# Designing a nanobody against an Alkalibacterium DUF3892 protein

Target, a DUF3892 domain-containing protein from Alkalibacterium: MLLYATKIKMYPGCTDSLRCQDIESICLEGSNNKTYHLRETVHALLKYNPKTVAVKNEEKFFLEAATSPTGNPYVRTENHSKKSDPLLSLPRL

Starting nanobody: QLQLVESGGGLVQAGGSMRLSCAASRNVFFFSVGWHRQAPGKQRELVAKILLDLIDYADSVKGRFTISRDNTKNTVYLQMNSLKVEDTAVYYCAATRFNDEEGYWGQGTQVTVSS

The two are predicted to dock like this:
């Protein structure tokens, strides 16, 4: 089952952030419904199930599990080295 | 290491309802858990699957069947309503990782819908 990230929620005080590390939760959409999940839950999914979540925009970008320099789990696209991550272009709550 | 046990199958009249259960030997929250069915002389087909409470149905069962899970019991359910004779099949529970077809399978439970 391929899932799509369609919206993101940033941590309080980070609503304008351009860092994936500041994403609190992600709206995942399947074929029949959508649900919101904390970044820790999506990180755990991707750690054991790579290529199960993509950004649904003009191009398909798979998400990956990542760890901040301080050891905190977060998520980003596989091509995270770009100046802007497609995940950050999603509508924000 | 993961064992799946189906239950709840049997005989039901057309238009009736039935609930299947799939008990897992451990937590399957991060698995894609689904129901497949195989009618006599036909290939096994996907009926429904669930991953992180995100759900996918075969077109032939949309609106009639509902998949759900209870993570406290490590159990996935298939509620089947408005049953038709063509729903008659052996129903299998399966759990997979990495979105592949191979994984853990139950032994199956027979569902028979009589007119």
């Amino acid at each position: 089952m391929l899932l799509y990230a369609t919206k993101i929620k940033m941590y309080p005080g980070c609503t304008d952030s351009l860092r994936c590390q500041d994403i609190e939760s992600i709206c995942l959409e399947g074929s029949n419904n959508k649900t919101y999940h904390l970044r820790e839950t999506v990180h755990a999914l991707l750690k054991y199930n790579p290529k199960t979540v993509a950004v649904k925009n003009e191009e398909k970008f798979f998400l990956e599990a990542a760890t901040s320099p301080t050891g905190n789990p977060y998520v980003r696209t596989e091509n995270h080295s770009k100046k802007s991550d497609p995940l950050l272009s999603l509508p924000r709550l | 290491q993961l064992q799946l046990v189906e239950s709840g199958g049997g005989l039901v009249q057309a238009g009736g309802s039935m609930r299947l259960s799939c008990a897992a030997s451990r937590n399957v929250f991060f698995f894609s858990v689904g129901w497949h069915r195989q009618a006599p002389g036909k290939q096994r087909e996907l009926v429904a699957k669930i991953l992180l409470d995100l759900i996918d149905y075969a077109d032939s069962v949309k609106g009639r069947f509902t998949i759900s899970r209870d993570n406290t019991k490590n159990t996935v359910y298939l509620q089947m309503n408005s049953l038709k004779v063509e729903d008659t099949a052996v129903y299998y529970c399966a759990a997979t990782r990495f979105n592949d077809e191979e994984g853990y399978w139950g032994q199956g439970t027979q569902v028979t819908v009589s007119s």

The site combines a hydrophobic patch (target M1, L3, L28 and L45), a largely polar stretch (target S31 to H37), and a helix carrying target T41, A44, L45 and Y48 that leads into N49 and P50. The binder's CDR2 covers the patch and the polar stretch, CDR1 lies against the helix, and CDR3 reaches the helix end. Numbering is sequential along each chain and follows no antibody scheme.

All structures and binding outcomes here are computational estimates, and none has been measured. Each candidate is made from the baseline, the best design so far, and compared with it.

1. What does F29Y/L51N, spanning CDR1 and CDR2, do to the starting design? Predicted affinity decreases sharply, and the model cannot place the binder reliably. Binder F29 only grazes target T41, whereas binder L51 nestles among target M1, L3 and L45. Putting a polar amide in that hydrophobic patch is the likelier cause, although the paired edits cannot be separated. Neither is kept.

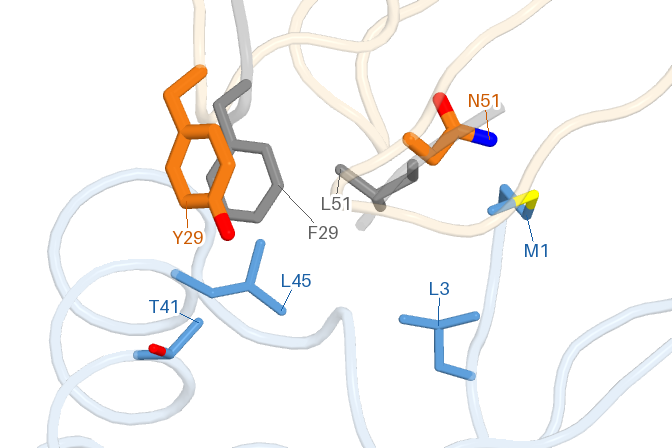
F29Y/L51N, with old side chains in gray, new ones in orange, and target M1, L3, T41 and L45 in blue. Here and below, any dashes link polar atoms that lie close in one sampled model; the discussion ignores those that don't recur across predictions.

2. How does Y57T in CDR2 fare? The modelled interface improves. The tyrosine hardly reaches target N32, but with threonine the backbone at this position hydrogen-bonds to it, and the backbone of binder I55 gains a bond to target S31. A smaller side chain may let CDR2 settle against the target loop, outweighing the contact that binder R97 and F98 lose with target Y48. This candidate becomes the baseline.

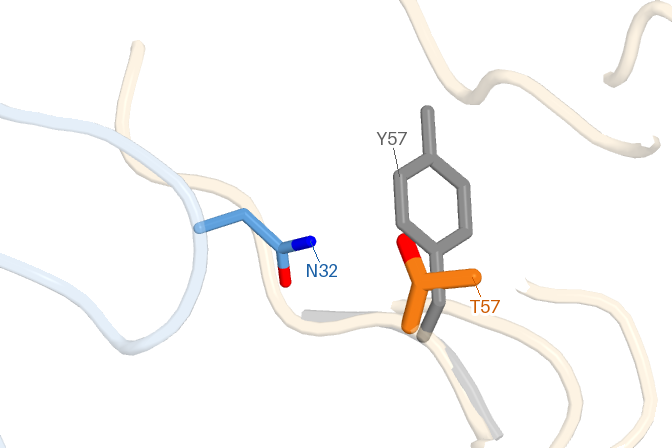
Y57T beside target N32.

3. What follows from S32D in CDR1? The edit is predicted to be neutral. Serine only brushes target M1, while aspartate hydrogen-bonds to its backbone. Binder L52 also gains contact with target L45, but binder I55 loses its backbone bond to target S31, so gains and losses may cancel. The baseline is unchanged.

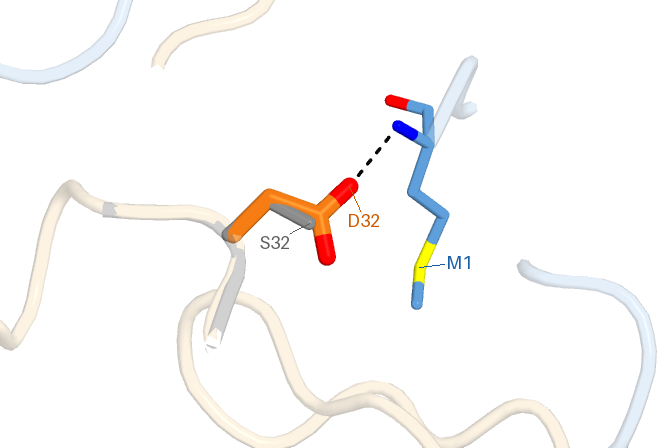
S32D beside target M1.

4. Does T57Q in CDR2 change the prediction? Predicted affinity stays about the same. Glutamine preserves the backbone bond to target N32, and binder R97 regains target Y48. A bond made by the main chain plausibly tolerates either of these polar side chains. The baseline keeps T57.

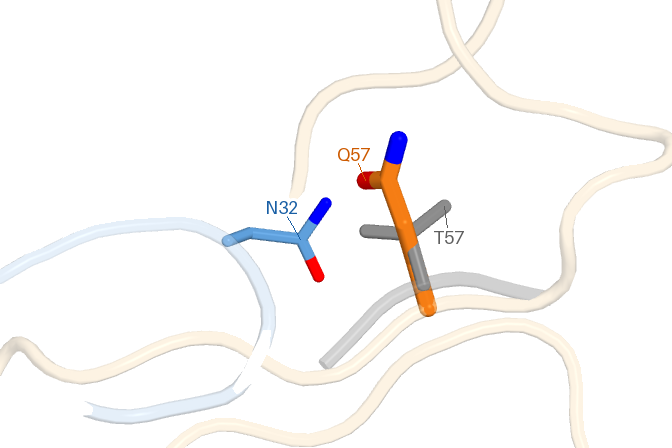
T57Q beside target N32.

5. What happens with S32D/F98N, in CDR1 and CDR3? This candidate is more likely to bind, by the model. Binder D32 rests against target M1 and bonds to its backbone. Binder N98 gives up the phenylalanine's packing against target N49, P50 and K51, keeps the backbone bond to N49, and adds a main-chain bond with target Y48, which binder R97 also contacts again. Since S32D alone is neutral, F98N appears to matter, either by itself or together with D32. Both edits enter the baseline.

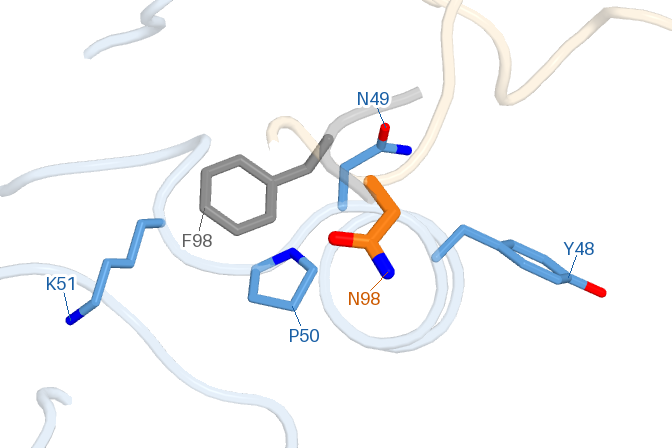
F98N with target Y48, N49, P50 and K51.

6. How does the model respond to L51Y in CDR2? The edit is predicted to be strongly deleterious, and no dependable binding arrangement emerges. Leucine fits against target M1, L3 and L45, where a long aromatic side chain with a polar tip is probably too bulky. The binder retains L51.

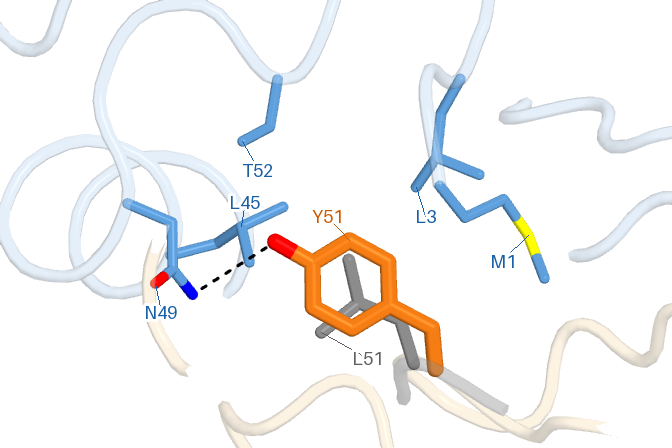
L51Y with target M1, L3, L45, N49 and T52.

7. What is the effect of L54K/T57I, both in CDR2? The candidate is far less likely to bind, by the model, and its placement is uncertain. In the baseline, binder L54 lies against target L3, L28, E29, N33 and K34, and binder T57 bonds through its backbone to target N32. Burying a charge beside the target's leucines could be costly, though T57I may contribute. Both edits are dropped.

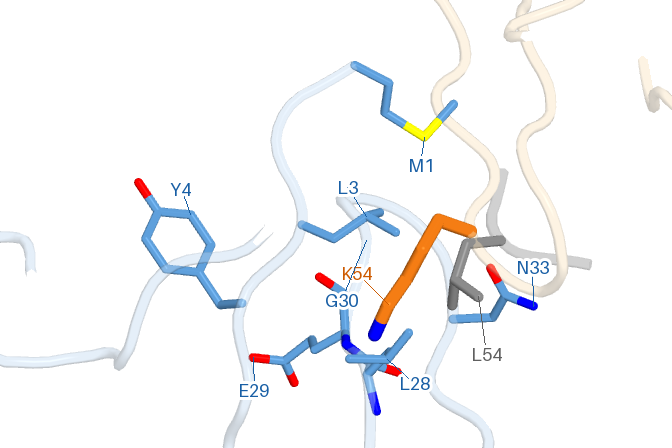
L54K laid onto the earlier design's pose, with target residues including L3, L28, E29 and N33.

8. Where does L51S in CDR2 leave the design? Predicted affinity decreases steeply, with no trustworthy complex to inspect. Serine is small and polar, and presumably cannot replace leucine's hydrophobic contact with target M1, L3 and L45. Taken with L51Y, this suggests that both size and chemistry matter here. The baseline stands.

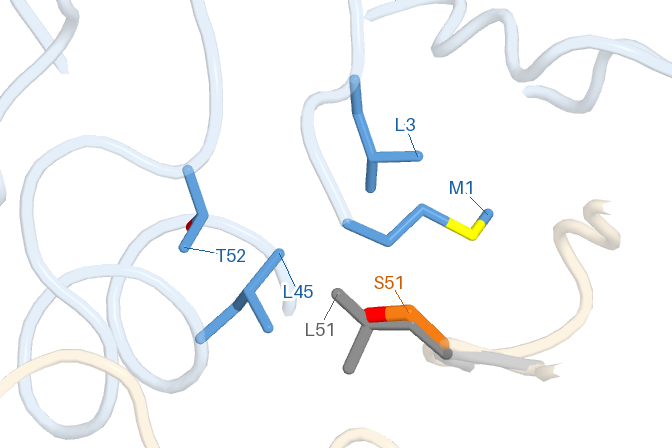
L51S with target M1, L3, L45 and T52.

9. What comes of L54I in CDR2? The modelled interface deteriorates. Isoleucine still meets target L3 and L28 but loses target E29, N33 and K34, while neighbouring binder D53 loses its hydrogen bonds to target T35 and H37. Isoleucine branches closer to the backbone than leucine, a shape that may fit less well despite similar hydrophobicity. The binder keeps L54.

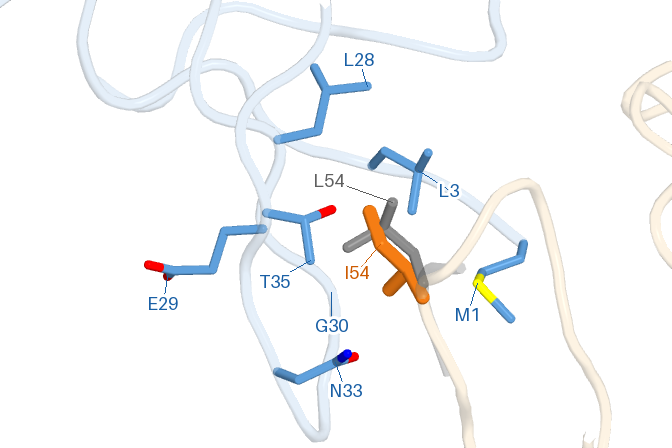
L54I with target residues including L3, L28, E29, N33 and T35.

10. How does D32L/L54I, across CDR1 and CDR2, compare with the baseline? Predicted affinity decreases. Binder L32 touches target M1 but cannot make aspartate's hydrogen bond, and binder I54 again misses target E29, N33 and K34. Binder L51 also loses target M1. Because L54I is unfavorable by itself, the part played by D32L is unclear. Neither edit is carried forward.

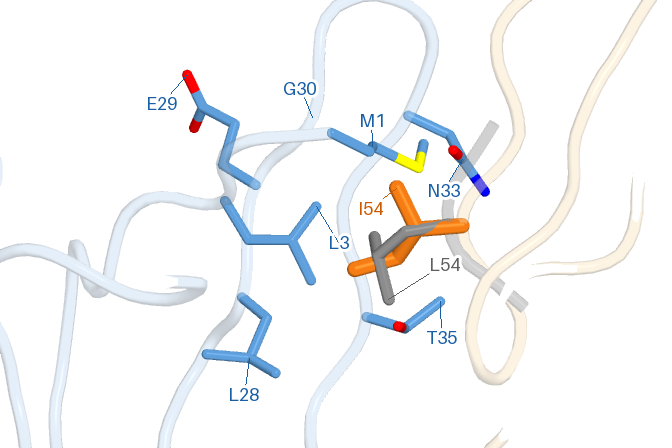
The L54I edit of this pair, with target residues including M1, L3, L28 and E29.

11. What does D32G in CDR1 do? It is predicted to be deleterious. With no side chain, this position loses both its hydrogen bond and its packing with target M1. Binder L51 loses target M1 too, and binder D53 no longer bonds to target T35 and H37. Glycine may leave M1 less supported and the binder loop more flexible. D32 stays in the baseline.

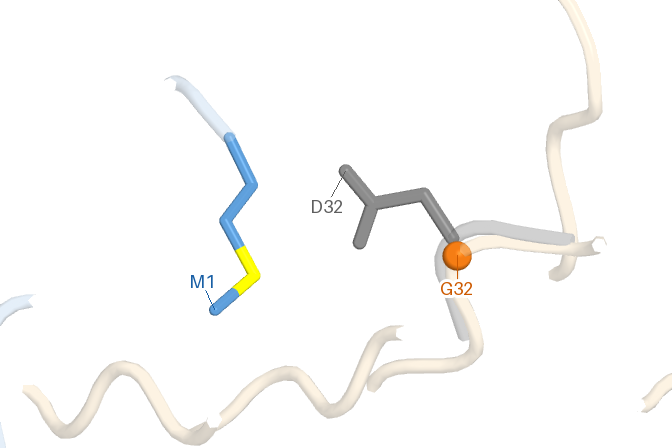
D32G beside target M1.

12. How does I50P in CDR2 turn out? Binding becomes much less likely, by the model, which finds no convincing placement. Binder I50 has only marginal contact with target M1, so lost contacts do not explain the result. Proline restricts the backbone and removes an amide hydrogen, which could distort the segment leading into binder L51. The edit is discarded.

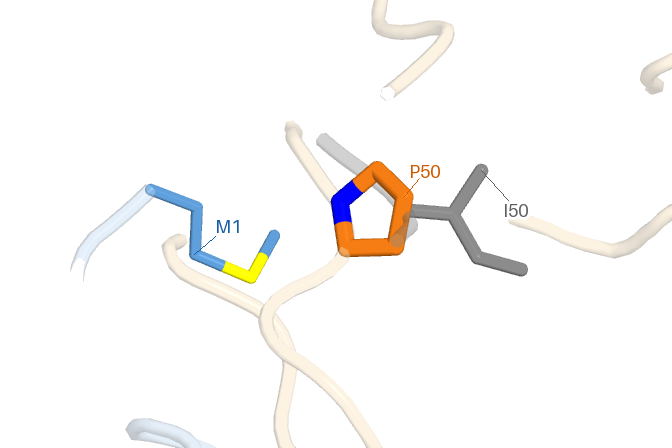
I50P laid onto the earlier design's pose, beside target M1.

13. What results from D32V/R97E, in CDR1 and CDR3? The pair is predicted to be neutral. Binder V32 stays against target M1 without a hydrogen bond, and binder E97 only skims target Y48 and N49. Binder D53 loses its bonds to target T35 and H37, perhaps offset by new packing of binder L52 with target L45 and binder N98 with target N49. The lost bonds thus seem dispensable in this setting. The baseline does not change.

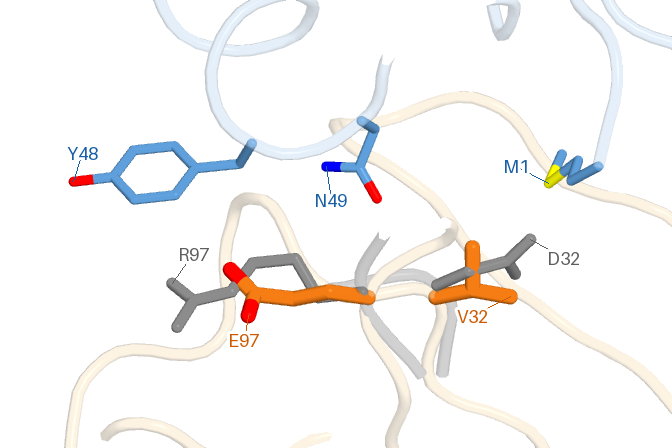
D32V/R97E with target M1, Y48 and N49.

14. Does L54V in CDR2 alter the outlook? Predicted affinity decreases. Valine reaches target M1, L3, L28, E29 and T35, but no longer N33 or K34. Binder L52 gains contacts, yet binder L51 loses target L45 and binder D53 loses target T35. As with isoleucine, early branching seems to shift how CDR2 sits. The edit is not kept.

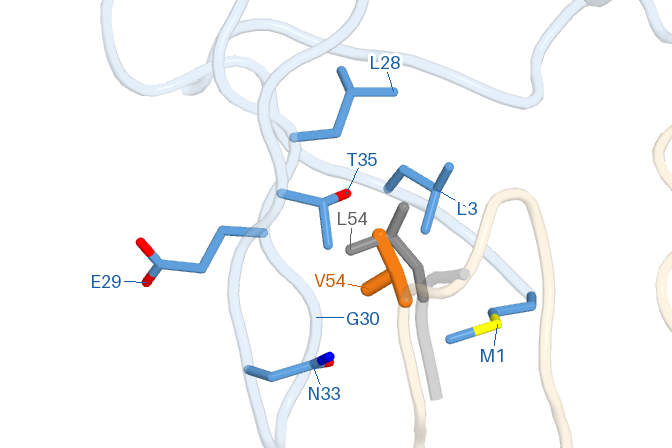
L54V with target residues including M1, L3, L28, E29 and T35.

15. What is the outcome of I55T in CDR2? The edit is predicted to be beneficial. Isoleucine leans against target N32, whereas threonine hydrogen-bonds to it. The backbone keeps its bonds with target N32 and N33 and adds one to target S31, while binder T57 now bonds to N32 through its side chain instead of its backbone. A hydroxyl probably suits this polar loop better than a hydrocarbon does. I55T joins the baseline.

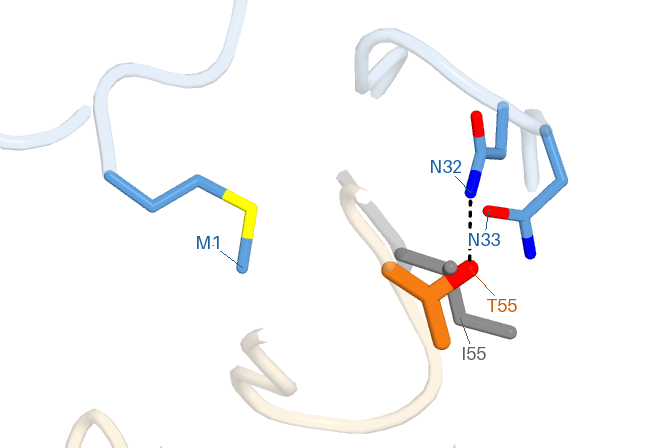
I55T with target M1, N32 and N33.

16. How does F30L/D32Y in CDR1 perform? The modelled interface deteriorates. Binder F30 spans target T41, A44, L45 and Y48, of which leucine reaches only A44 and L45. Binder Y32 keeps a bond to the backbone of target M1 and adds one to target T52, but binder T55 loses target S31. Reduced coverage of the helix is a plausible cost, although neither edit is tested alone. The baseline remains.

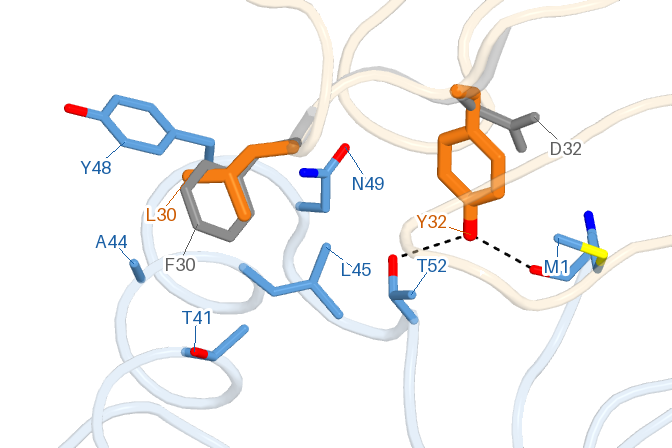
F30L/D32Y with target residues including M1, T41, A44, L45, Y48 and T52.

17. What does L54I do now that the binder carries T55? The candidate is less likely to bind, by the model. Isoleucine holds target L3 and L28 but loses target N33 and K34, and binder T55 loses its backbone bond to target S31. The same result in a different background supports a preference for leucine's shape. The edit is set aside.

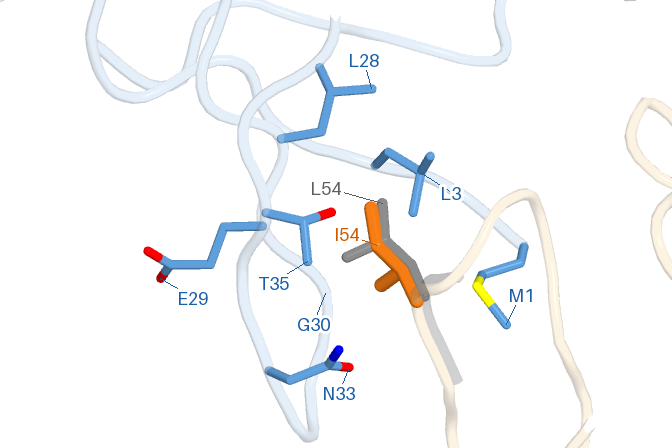
L54I with target residues including L3, L28 and N33.

The best design overall is candidate 15, which carries S32D/I55T/Y57T/F98N. Its interface is modelled with confidence, and it is predicted to be far more likely to bind than the starting nanobody.

Final nanobody: QLQLVESGGGLVQAGGSMRLSCAASRNVFFFDVGWHRQAPGKQRELVAKILLDLTDTADSVKGRFTISRDNTKNTVYLQMNSLKVEDTAVYYCAATRNNDEEGYWGQGTQVTVSS

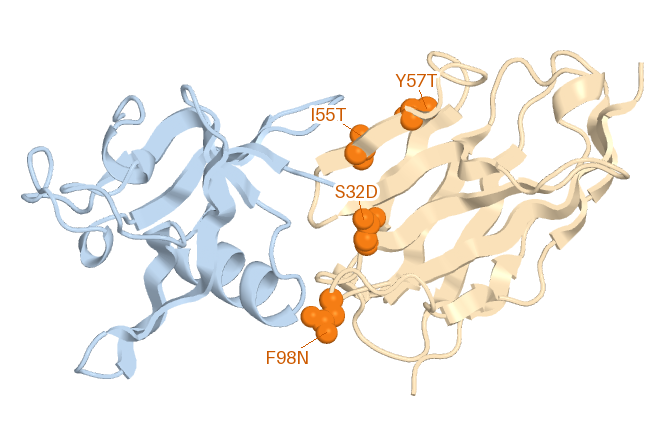
The whole final complex, with the target in pale blue, the binder in pale orange, and side chains that differ from the start as orange spheres.

Against this target, the predictions favor leucines at binder positions 51 and 54, covering the patch formed by target M1, L3, L28 and L45. Next to them, they favor polar side chains facing target S31 to N33, with threonine at binder position 55 and threonine or glutamine at 57. Binder L52 and D53 also contact the target, but are never varied.

Along the target helix, binder F30 supplies broad aromatic contact and binder N98 makes backbone bonds at the helix end, though the evidence for each comes from paired edits. Binder position 32 appears to need a side chain that reaches target M1. Aspartate serves, and valine is tolerated alongside R97E.

The predictions argue against small polar or bulky aromatic residues at binder position 51, isoleucine, valine and probably a charge at 54, glycine at 32, and proline at 50. In the model, this target wants hydrophobic side chains of a precise shape on its nonpolar patch, with hydrogen-bonding partners around the edge.